# Side-chain changes in an antibody Fv designed against a DUF2442 protein

The target is a bacterial DUF2442 domain-containing protein, or one domain of it. Its site consists mostly of loops, where acidic side chains lie among hydrophobic ones.

Target sequence: MMGTDEYVLVDVTDVRVLSRYVTELTFDDGSVKVIDLEDWLTGPDFGWLLEDYPAFCEVAVDSESGTIRFSNGAEFSPAGLYLAAKAAVPA

Starting Fv: VH: QVQLVQSGAEVKKPGASVKVSCKASGYTFTNYAINWMRQAPGQGLEWMGWISPYTGDTKYADKFQGRVTFTLDTSISTAYMELSRLRSDDTAVYYCARSYVYYYRFSYWGQGTLVTVSS VL: DVVMTQSPLSLPVTLGQPASISCRSSQSLLSGPFFNVLHWYLQKPGQSPQLLIYKASNRASGVPDRFSGSGSGTDFTLKISRVEAEDVGVYYCMQSLGTPPTFGQGTKLEIK

Here is the predicted structure of the unmutated complex.
């Protein structure tokens, strides 16, 4: 799932945790998208975040990679996030 | 922190081959392609191609097709570039750098490997 | 292949004064209606290139705000508002819209 070689020229420019693992992502093409990351929190790089919700909420944009990064340096590919996330529904 | 560390300088004769290594650390190796660039003395930068640790795919610049081969050892997070049938105009510093495939933003570069080809 | 043309190729500058480097591409670098896929690098003497500006106008992490990029389509500019001694080196623009990615010839900035 993560680390795909899909063609993505967009960067993530902002991230906001909305509720539990539901996360809003802003991309530099102007789009705002929402994704539930719960199912993505698997394996040695990410699974520990299910056990440490404060650490999940510390997720931040890393401008060098153009994506979100967690405190252990793990990151999801921007292509994967962009293709999987859904356009935001206005509140 | 992301780091790319290359093998040391090489001196080769025309007709020989050279293999340069690039060891990556500080990130998930399969998330990024390793690109290879070169820079002849006093000249600009030239892209040679990339290899993806995720898919195993390679892309070679047309100029180097048939002479360059990119390989990986994912167990040690290392990429290799081998250039064969060396000529004197292959004398250059060779760099590795990471990027996403087809999105060539090179935030992290290896330190460079001087390859000198002389008779 | 997209040809990238820089000017000037040599740029002597007095410390504290502004500097400006031009980059022109043979094809538009605008990706859809969204952004220009042009990057700027600095190669300081004896070092590997370092990313300064990505997508025409975004400063890379740790790059001082005296560096700025602008332009769209085929014409791009890198500006340094006040040149410092550490800014010496060769500046390259690079397009990454197409494969192969291609670099400009370089602009050597030096203190006069």

All structures and outcomes here are computed rather than measured, with each design judged at its predicted interface. Numbering is sequential along each chain. Binder residues carry VH or VL, and residues without a chain label belong to the target.

In the starting model, Asp11 forms salt bridges with VH Arg105 and VL Lys55 and a hydrogen bond with VH Tyr103. VH Tyr102 rests against Tyr7, and VL Phe35 covers Leu9, Val10, Asp28 and Asp29. Each mutant is built on and compared with the baseline, the best design so far.

1. For the VL G32P mutant, the predicted binding affinity declines. VL Gly32, in CDR-L1, has no steady contact with the target, and the mutant cannot be placed with confidence. Contacts do not explain the loss, although proline may restrict the loop's backbone unfavourably.

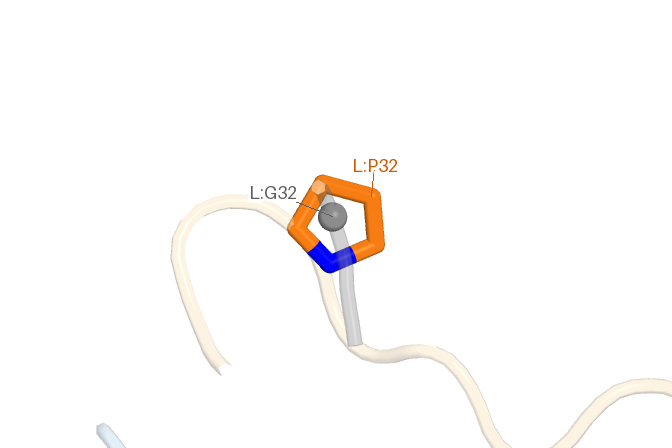
VL G32P, with no target residue near enough to draw; close-ups show old side chains in gray, new ones in orange and target residues in blue. Dashes in these pictures mark polar contacts in a single prediction; the text follows the consensus of the predictions, so the two can differ.

2. Modelling of VH Y54L + VH Y108T + VL L97F indicates impaired binding. In the baseline, VH Tyr54 in CDR-H2 lies against Thr4, while VH Tyr108 in CDR-H3 and VL Leu97 in CDR-L3 only graze Glu64 and Leu9, respectively. No reliable pose emerges, and no single change can be blamed.

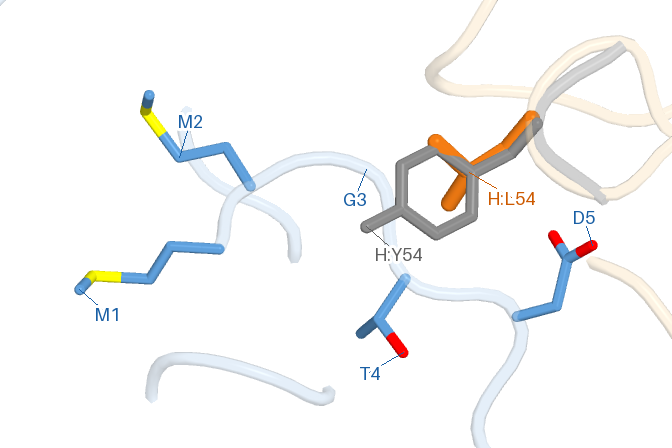
VH Y54L, overlaid on the baseline pose, with target residues Met1 to Asp5.

3. The predicted effect of VH Y104S is a decrease in binding. VH Tyr104 makes no lasting target contact and the mutant's placement is uncertain, so contacts offer no explanation. The ring may support the shape of CDR-H3, where the residues on either side engage Asp11.

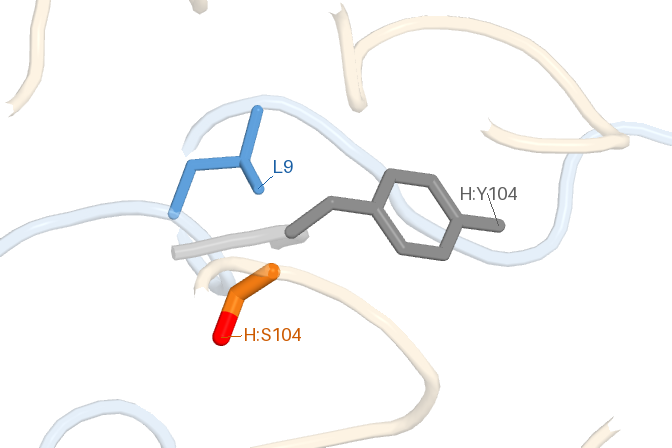
VH Y104S beside target Leu9.

4. Once VH T28N + VH Y103F + VL F35R is introduced, the modelled interaction weakens. VH Thr28 in CDR-H1 scarcely reaches Asp45, but the other positions are central. Phenylalanine lacks the hydroxyl that VH Tyr103 can offer Asp11, and arginine puts a charge where VL Phe35 meets Leu9 and Val10. Either could matter, but the mutant has no dependable pose.

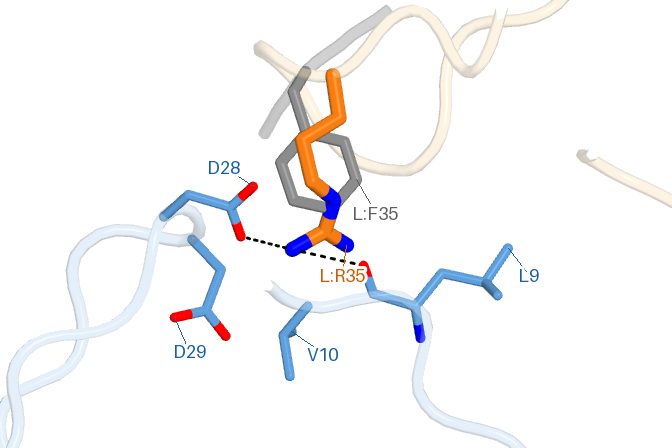
VL F35R with target Leu9, Val10, Asp28 and Asp29.

5. The predicted interface after VH Y100S + VH Y102V + VL Y54R is less stable. In the baseline, VH Tyr100 in CDR-H3 hydrogen-bonds to the Ser65 backbone and leans on Pro78, VH Tyr102 meets Tyr7, and VL Tyr54 brushes Asp11 and Ser63. Removing these rings together probably costs packing, although the new contacts cannot be established.

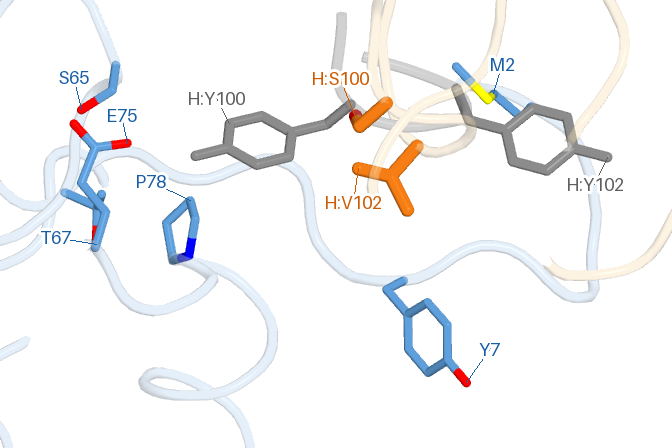
VH Y100S + VH Y102V with target Met2, Tyr7, Ser65, Thr67, Glu75 and Pro78.

6. Under VH R105K, interaction with the target is expected to be disfavoured. VH Arg105 in CDR-H3 links Asp11 to the backbone of Ser63 and Glu64, whereas the mutant settles into no clear pose. Lysine keeps the charge, so the loss suggests a need for arginine's reach and its broad, hydrogen-bonding guanidinium group.

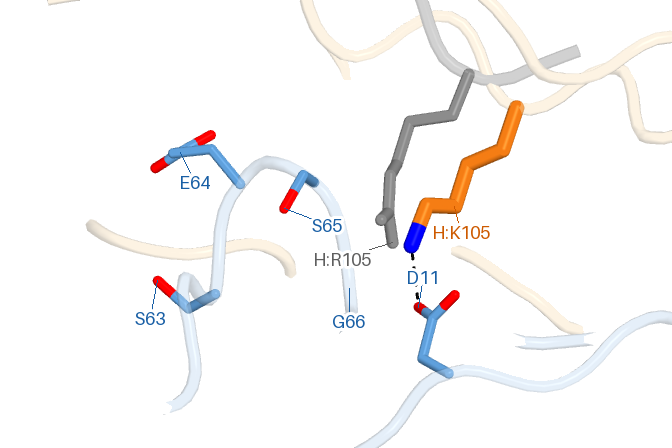
VH R105K with target Asp11 and Ser63 to Gly66.

7. For the VH Y100D mutant, the computed affinity declines. Aspartate removes the ring that lies on Pro78 and is probably too short to reach the Ser65 backbone. It may also be repelled by this acidic surface, though the mutant's geometry is too uncertain to confirm that.

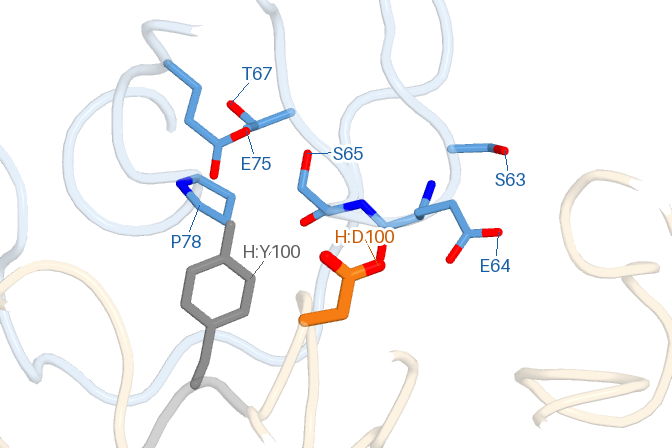
VH Y100D, overlaid on the baseline pose, with target Ser63 to Ser65, Thr67, Glu75 and Pro78.

8. Modelling of VL Y54Q indicates impaired binding. This framework tyrosine touches Asp11 and Ser63 only lightly, and the mutant cannot be positioned reliably. Such slight contacts hardly account for the result; the ring may instead brace neighbours such as VL Lys55. The starting design remains the baseline.

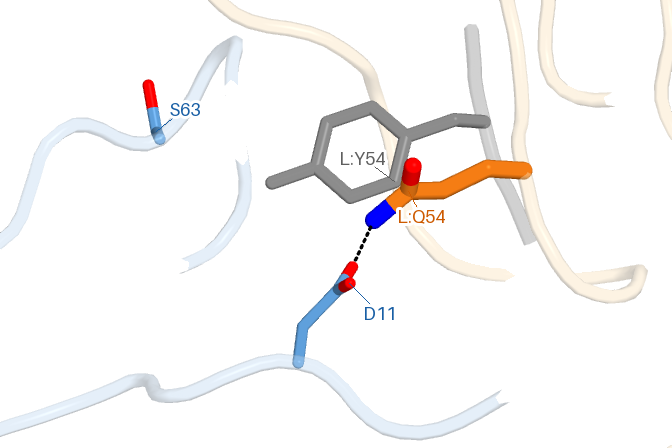
VL Y54Q with target Asp11 and Ser63.

9. The predicted effect of VH Y100R is an increase in binding. Arginine keeps the packing against Pro78, trades the hydrogen bond to the Ser65 backbone for one to the Val10 backbone, and adds a salt bridge to Asp11. Its long aliphatic stem appears to stand in for the ring while its charged tip complements the acid. This mutant becomes the baseline.

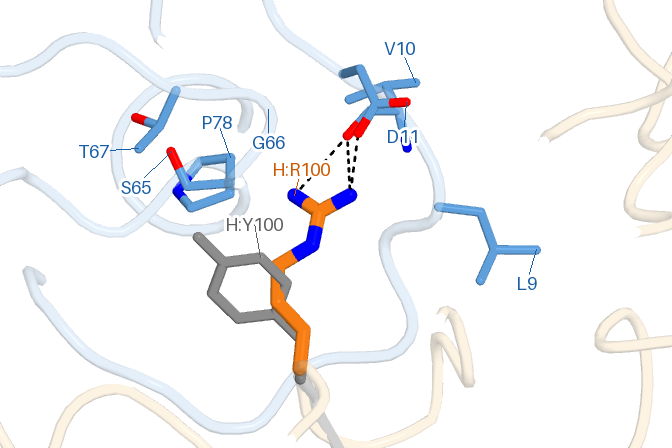
VH Y100R with target Leu9 to Asp11, Ser65 to Thr67 and Pro78.

10. Once VH D57N is introduced, the modelled interaction strengthens greatly. VH Asp57 in CDR-H2 has no stable target partner, whereas asparagine hydrogen-bonds to Asp5, and VH Tyr102 gains packing against the same residue. The amide probably turns repulsion between carboxylates into a favourable pairing, with almost no difference in size. The change is carried forward.

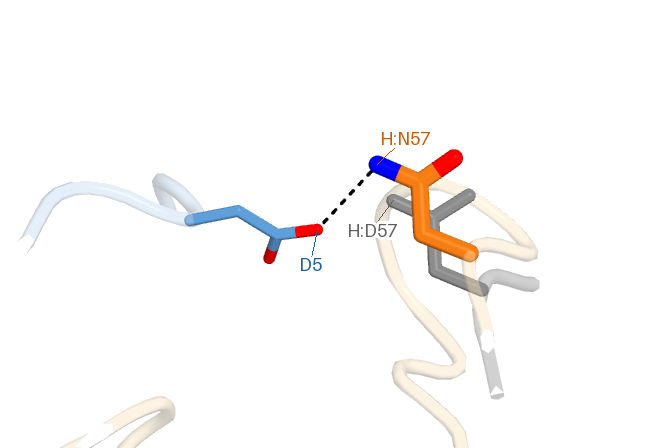
VH D57N beside target Asp5.

11. The predicted interface after VH V101L is much less stable. Both valine and leucine at this CDR-H3 position rest against Asp5, but in the mutant VH Tyr102 loses its packing with Asp5 and Glu6, and VH Tyr103 its packing with Asp11. The longer side chain seems to displace its neighbours while keeping its own contact.

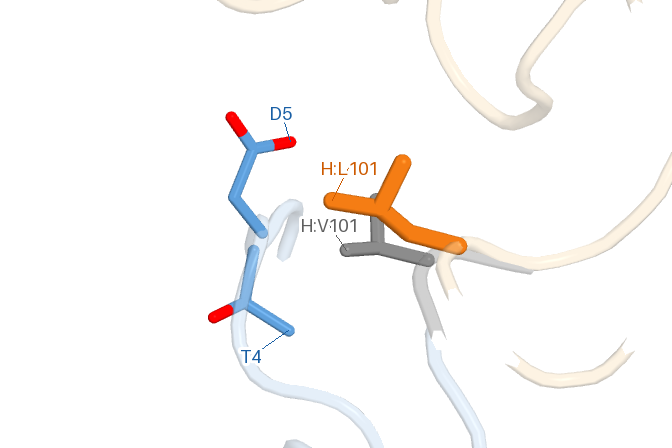
VH V101L with target Thr4 and Asp5.

12. Under VL S31Y + VL G32N + VL S96A, interaction is expected to be favoured. In CDR-L1, VL Ser31 only grazes Leu9, whereas tyrosine packs against Tyr7 and Leu9 and hydrogen-bonds to the Leu9 backbone. VL Val37 also comes against Leu9. VL Asn32 gains faint contact with Val10 and Asp29, and VL Ala96 in CDR-L3 skims Leu9 as serine does. The tyrosine's contacts stand out, but this mutant does not separate the contributions. All three changes enter the baseline.

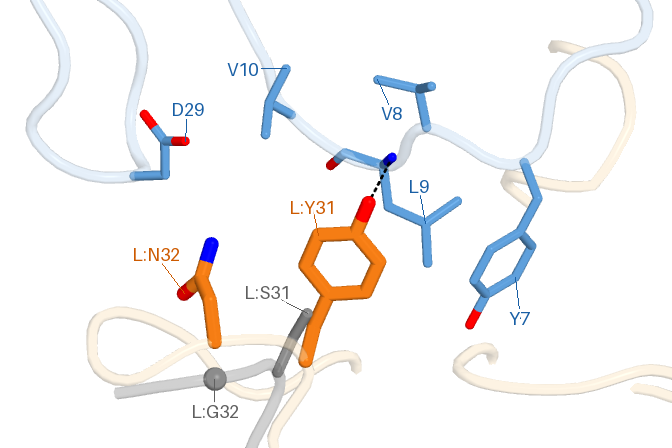
VL S31Y + VL G32N with target Tyr7 to Val10 and Asp29.

13. For the VH S52G + VH R100K + VH R105W mutant, the predicted affinity declines sharply. In the baseline, VH Ser52 in CDR-H2 hydrogen-bonds to Asp5, and both arginines pair with Asp11 while bonding to target backbone. Glycine has no hydroxyl, lysine offers fewer donors, and tryptophan is bulky and uncharged. Any of these may contribute, and no trustworthy pose is obtained.

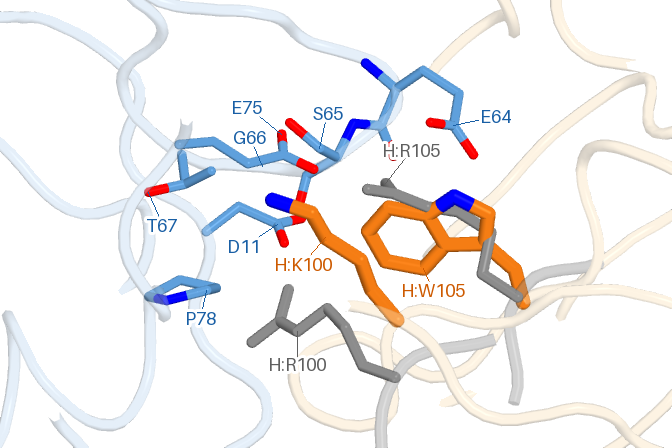
VH R100K + VH R105W, overlaid on the baseline pose, with target Asp11, Glu64 to Thr67, Glu75 and Pro78.

14. Modelling of VL Y31T indicates severely impaired binding. Threonine retains only a glancing contact with Leu9. The salt bridge from VH Arg98 to Glu64 also disappears, as do the contacts of VH Tyr102 with Glu6 and VH Arg105 with Ser63. New contacts from VH Asn31 to the Glu75 backbone and VL Pro33 to Asp29 do not compensate. This single change shows the tyrosine's importance in the model, probably because its ring spans Tyr7 and Leu9.

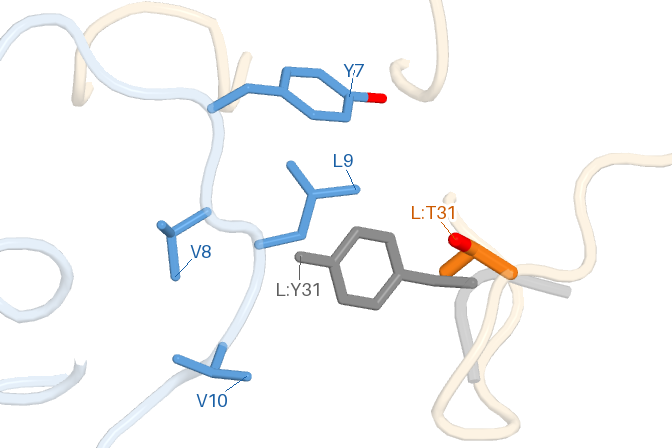
VL Y31T with target Tyr7, Val8, Leu9 and Val10.

15. The predicted effect of VH T28N on binding is essentially none. VH Thr28 has no persistent contact in this baseline, and asparagine just reaches Asp45. The position appears too peripheral for this exchange of small polar side chains to matter, and the change is not retained.

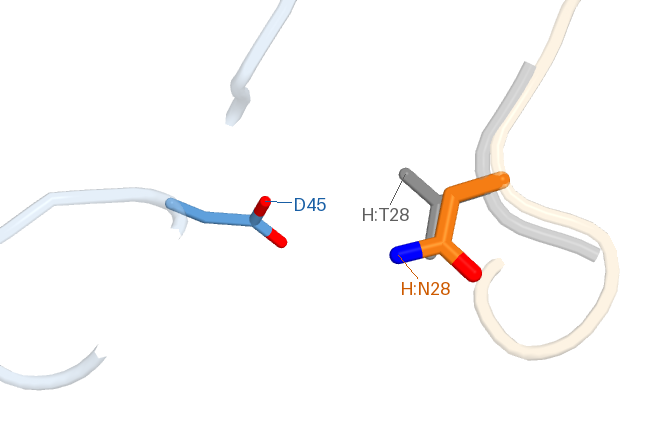
VH T28N beside target Asp45.

16. Once VH Y103N + VH R105W + VL L97I is introduced, the modelled interaction weakens greatly. In the baseline, VH Tyr103 lies against Leu9 and joins VH Arg105 in holding Asp11, while VL Leu97 hydrogen-bonds to Tyr7 through its own backbone. Disruption around Asp11 is a reasonable explanation, but the changes are not isolated and the mutant's pose is unresolved.

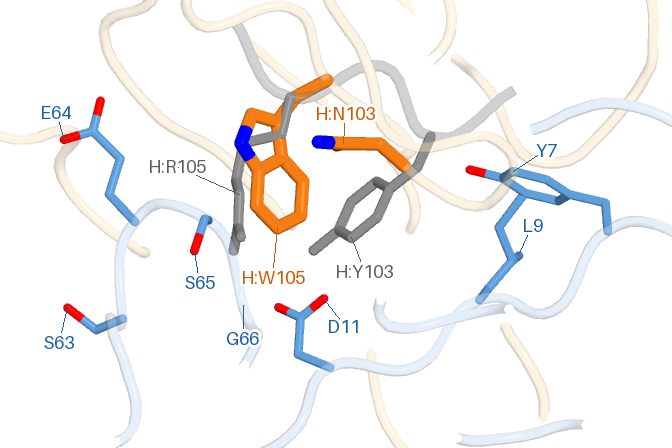
VH Y103N + VH R105W with target Tyr7, Leu9, Asp11 and Ser63 to Gly66.

17. The predicted interface after VH R100N + VH R105N + VL F35M is far less stable. Short, neutral asparagines cannot reproduce the arginines' salt bridges to Asp11, and methionine replaces the flat ring over Leu9 and Val10 with a flexible chain. Both charge pairing and packing may suffer, although no confident model of this complex is available.

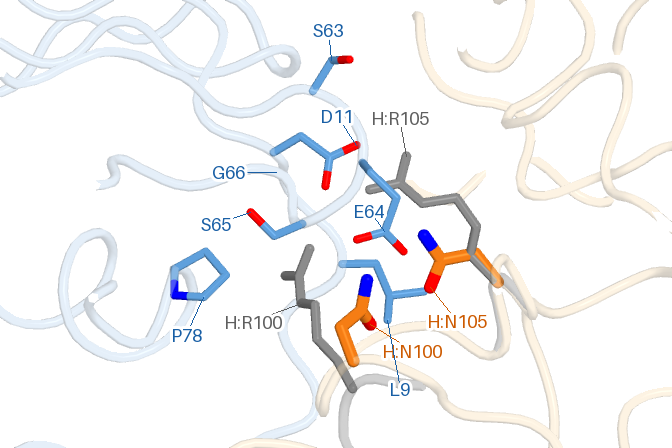
VH R100N + VH R105N, overlaid on the baseline pose, with target Leu9, Asp11, Ser63 to Gly66 and Pro78.

18. Under VH T28N + VH R98E + VL F35I, interaction is expected to be disfavoured. Reversing the charge of VH Arg98 in CDR-H3 removes its salt bridge to Glu64, and VH Ser107 no longer packs there. VL Ile35 keeps Asp28 and Asp29 but loses Leu9 and Val10. VH Asn28 again grazes Asp45 and has little effect alone, so the other changes probably account for the decline, in unknown proportions.

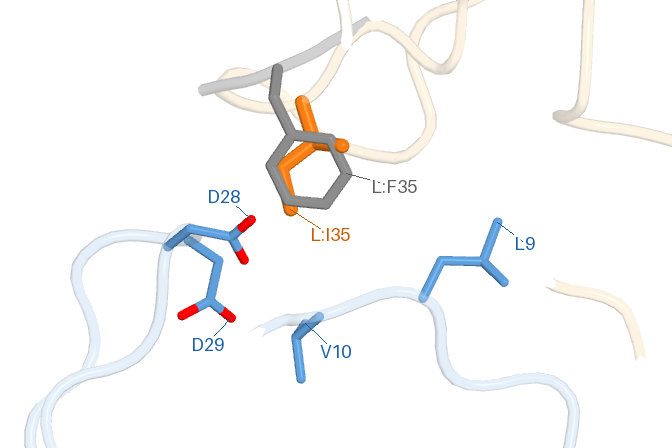
VL F35I with target Leu9, Val10, Asp28 and Asp29.

The highest-ranked design is mutant 12, which carries VH D57N + VH Y100R + VL S31Y + VL G32N + VL S96A. It is predicted to bind far better than the starting Fv, and its interface is modelled with confidence.

Final Fv: VH: QVQLVQSGAEVKKPGASVKVSCKASGYTFTNYAINWMRQAPGQGLEWMGWISPYTGNTKYADKFQGRVTFTLDTSISTAYMELSRLRSDDTAVYYCARSRVYYYRFSYWGQGTLVTVSS VL: DVVMTQSPLSLPVTLGQPASISCRSSQSLLYNPFFNVLHWYLQKPGQSPQLLIYKASNRASGVPDRFSGSGSGTDFTLKISRVEAEDVGVYYCMQALGTPPTFGQGTKLEIK

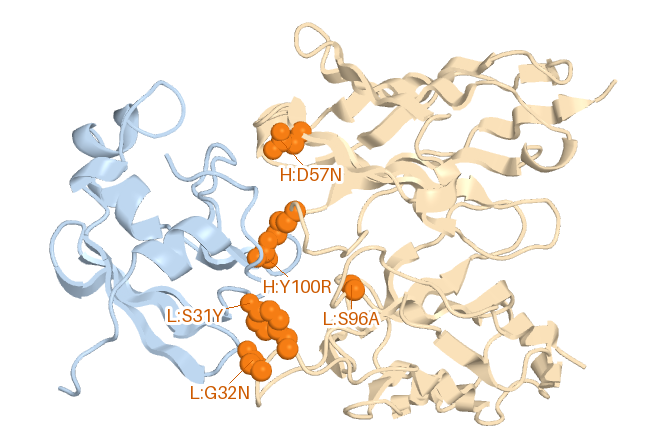
The whole final complex, with the target in pale blue, the binder in pale orange and side chains that differ from the start as orange spheres.

Against this target, the predictions favour positive charges and hydrogen-bond donors facing the acidic loops. Asp11 is the centre, held by VH Arg100, VH Arg105, VH Tyr103 and VL Lys55. Arginine suits VH positions 100 and 105, probably because it reaches both the carboxylate and the target backbone. VH Arg98 pairs with Glu64, while Asp5 takes neutral donors from VH Ser52, VH Thr55 and VH Asn57. The hydrophobic stretch from Tyr7 to Val10 is best covered by the aromatic rings of VL Tyr31, VL Phe35, VH Tyr102 and VH Tyr103.

The predictions argue against aspartate at VH positions 57 and 100, a small side chain at VL position 31, and proline at VL position 32. Even conservative exchanges, such as lysine for VH Arg105 or leucine for VH Val101, are disfavoured. VH Tyr104 and VL Tyr54 are also best retained, although they make little direct contact with the target.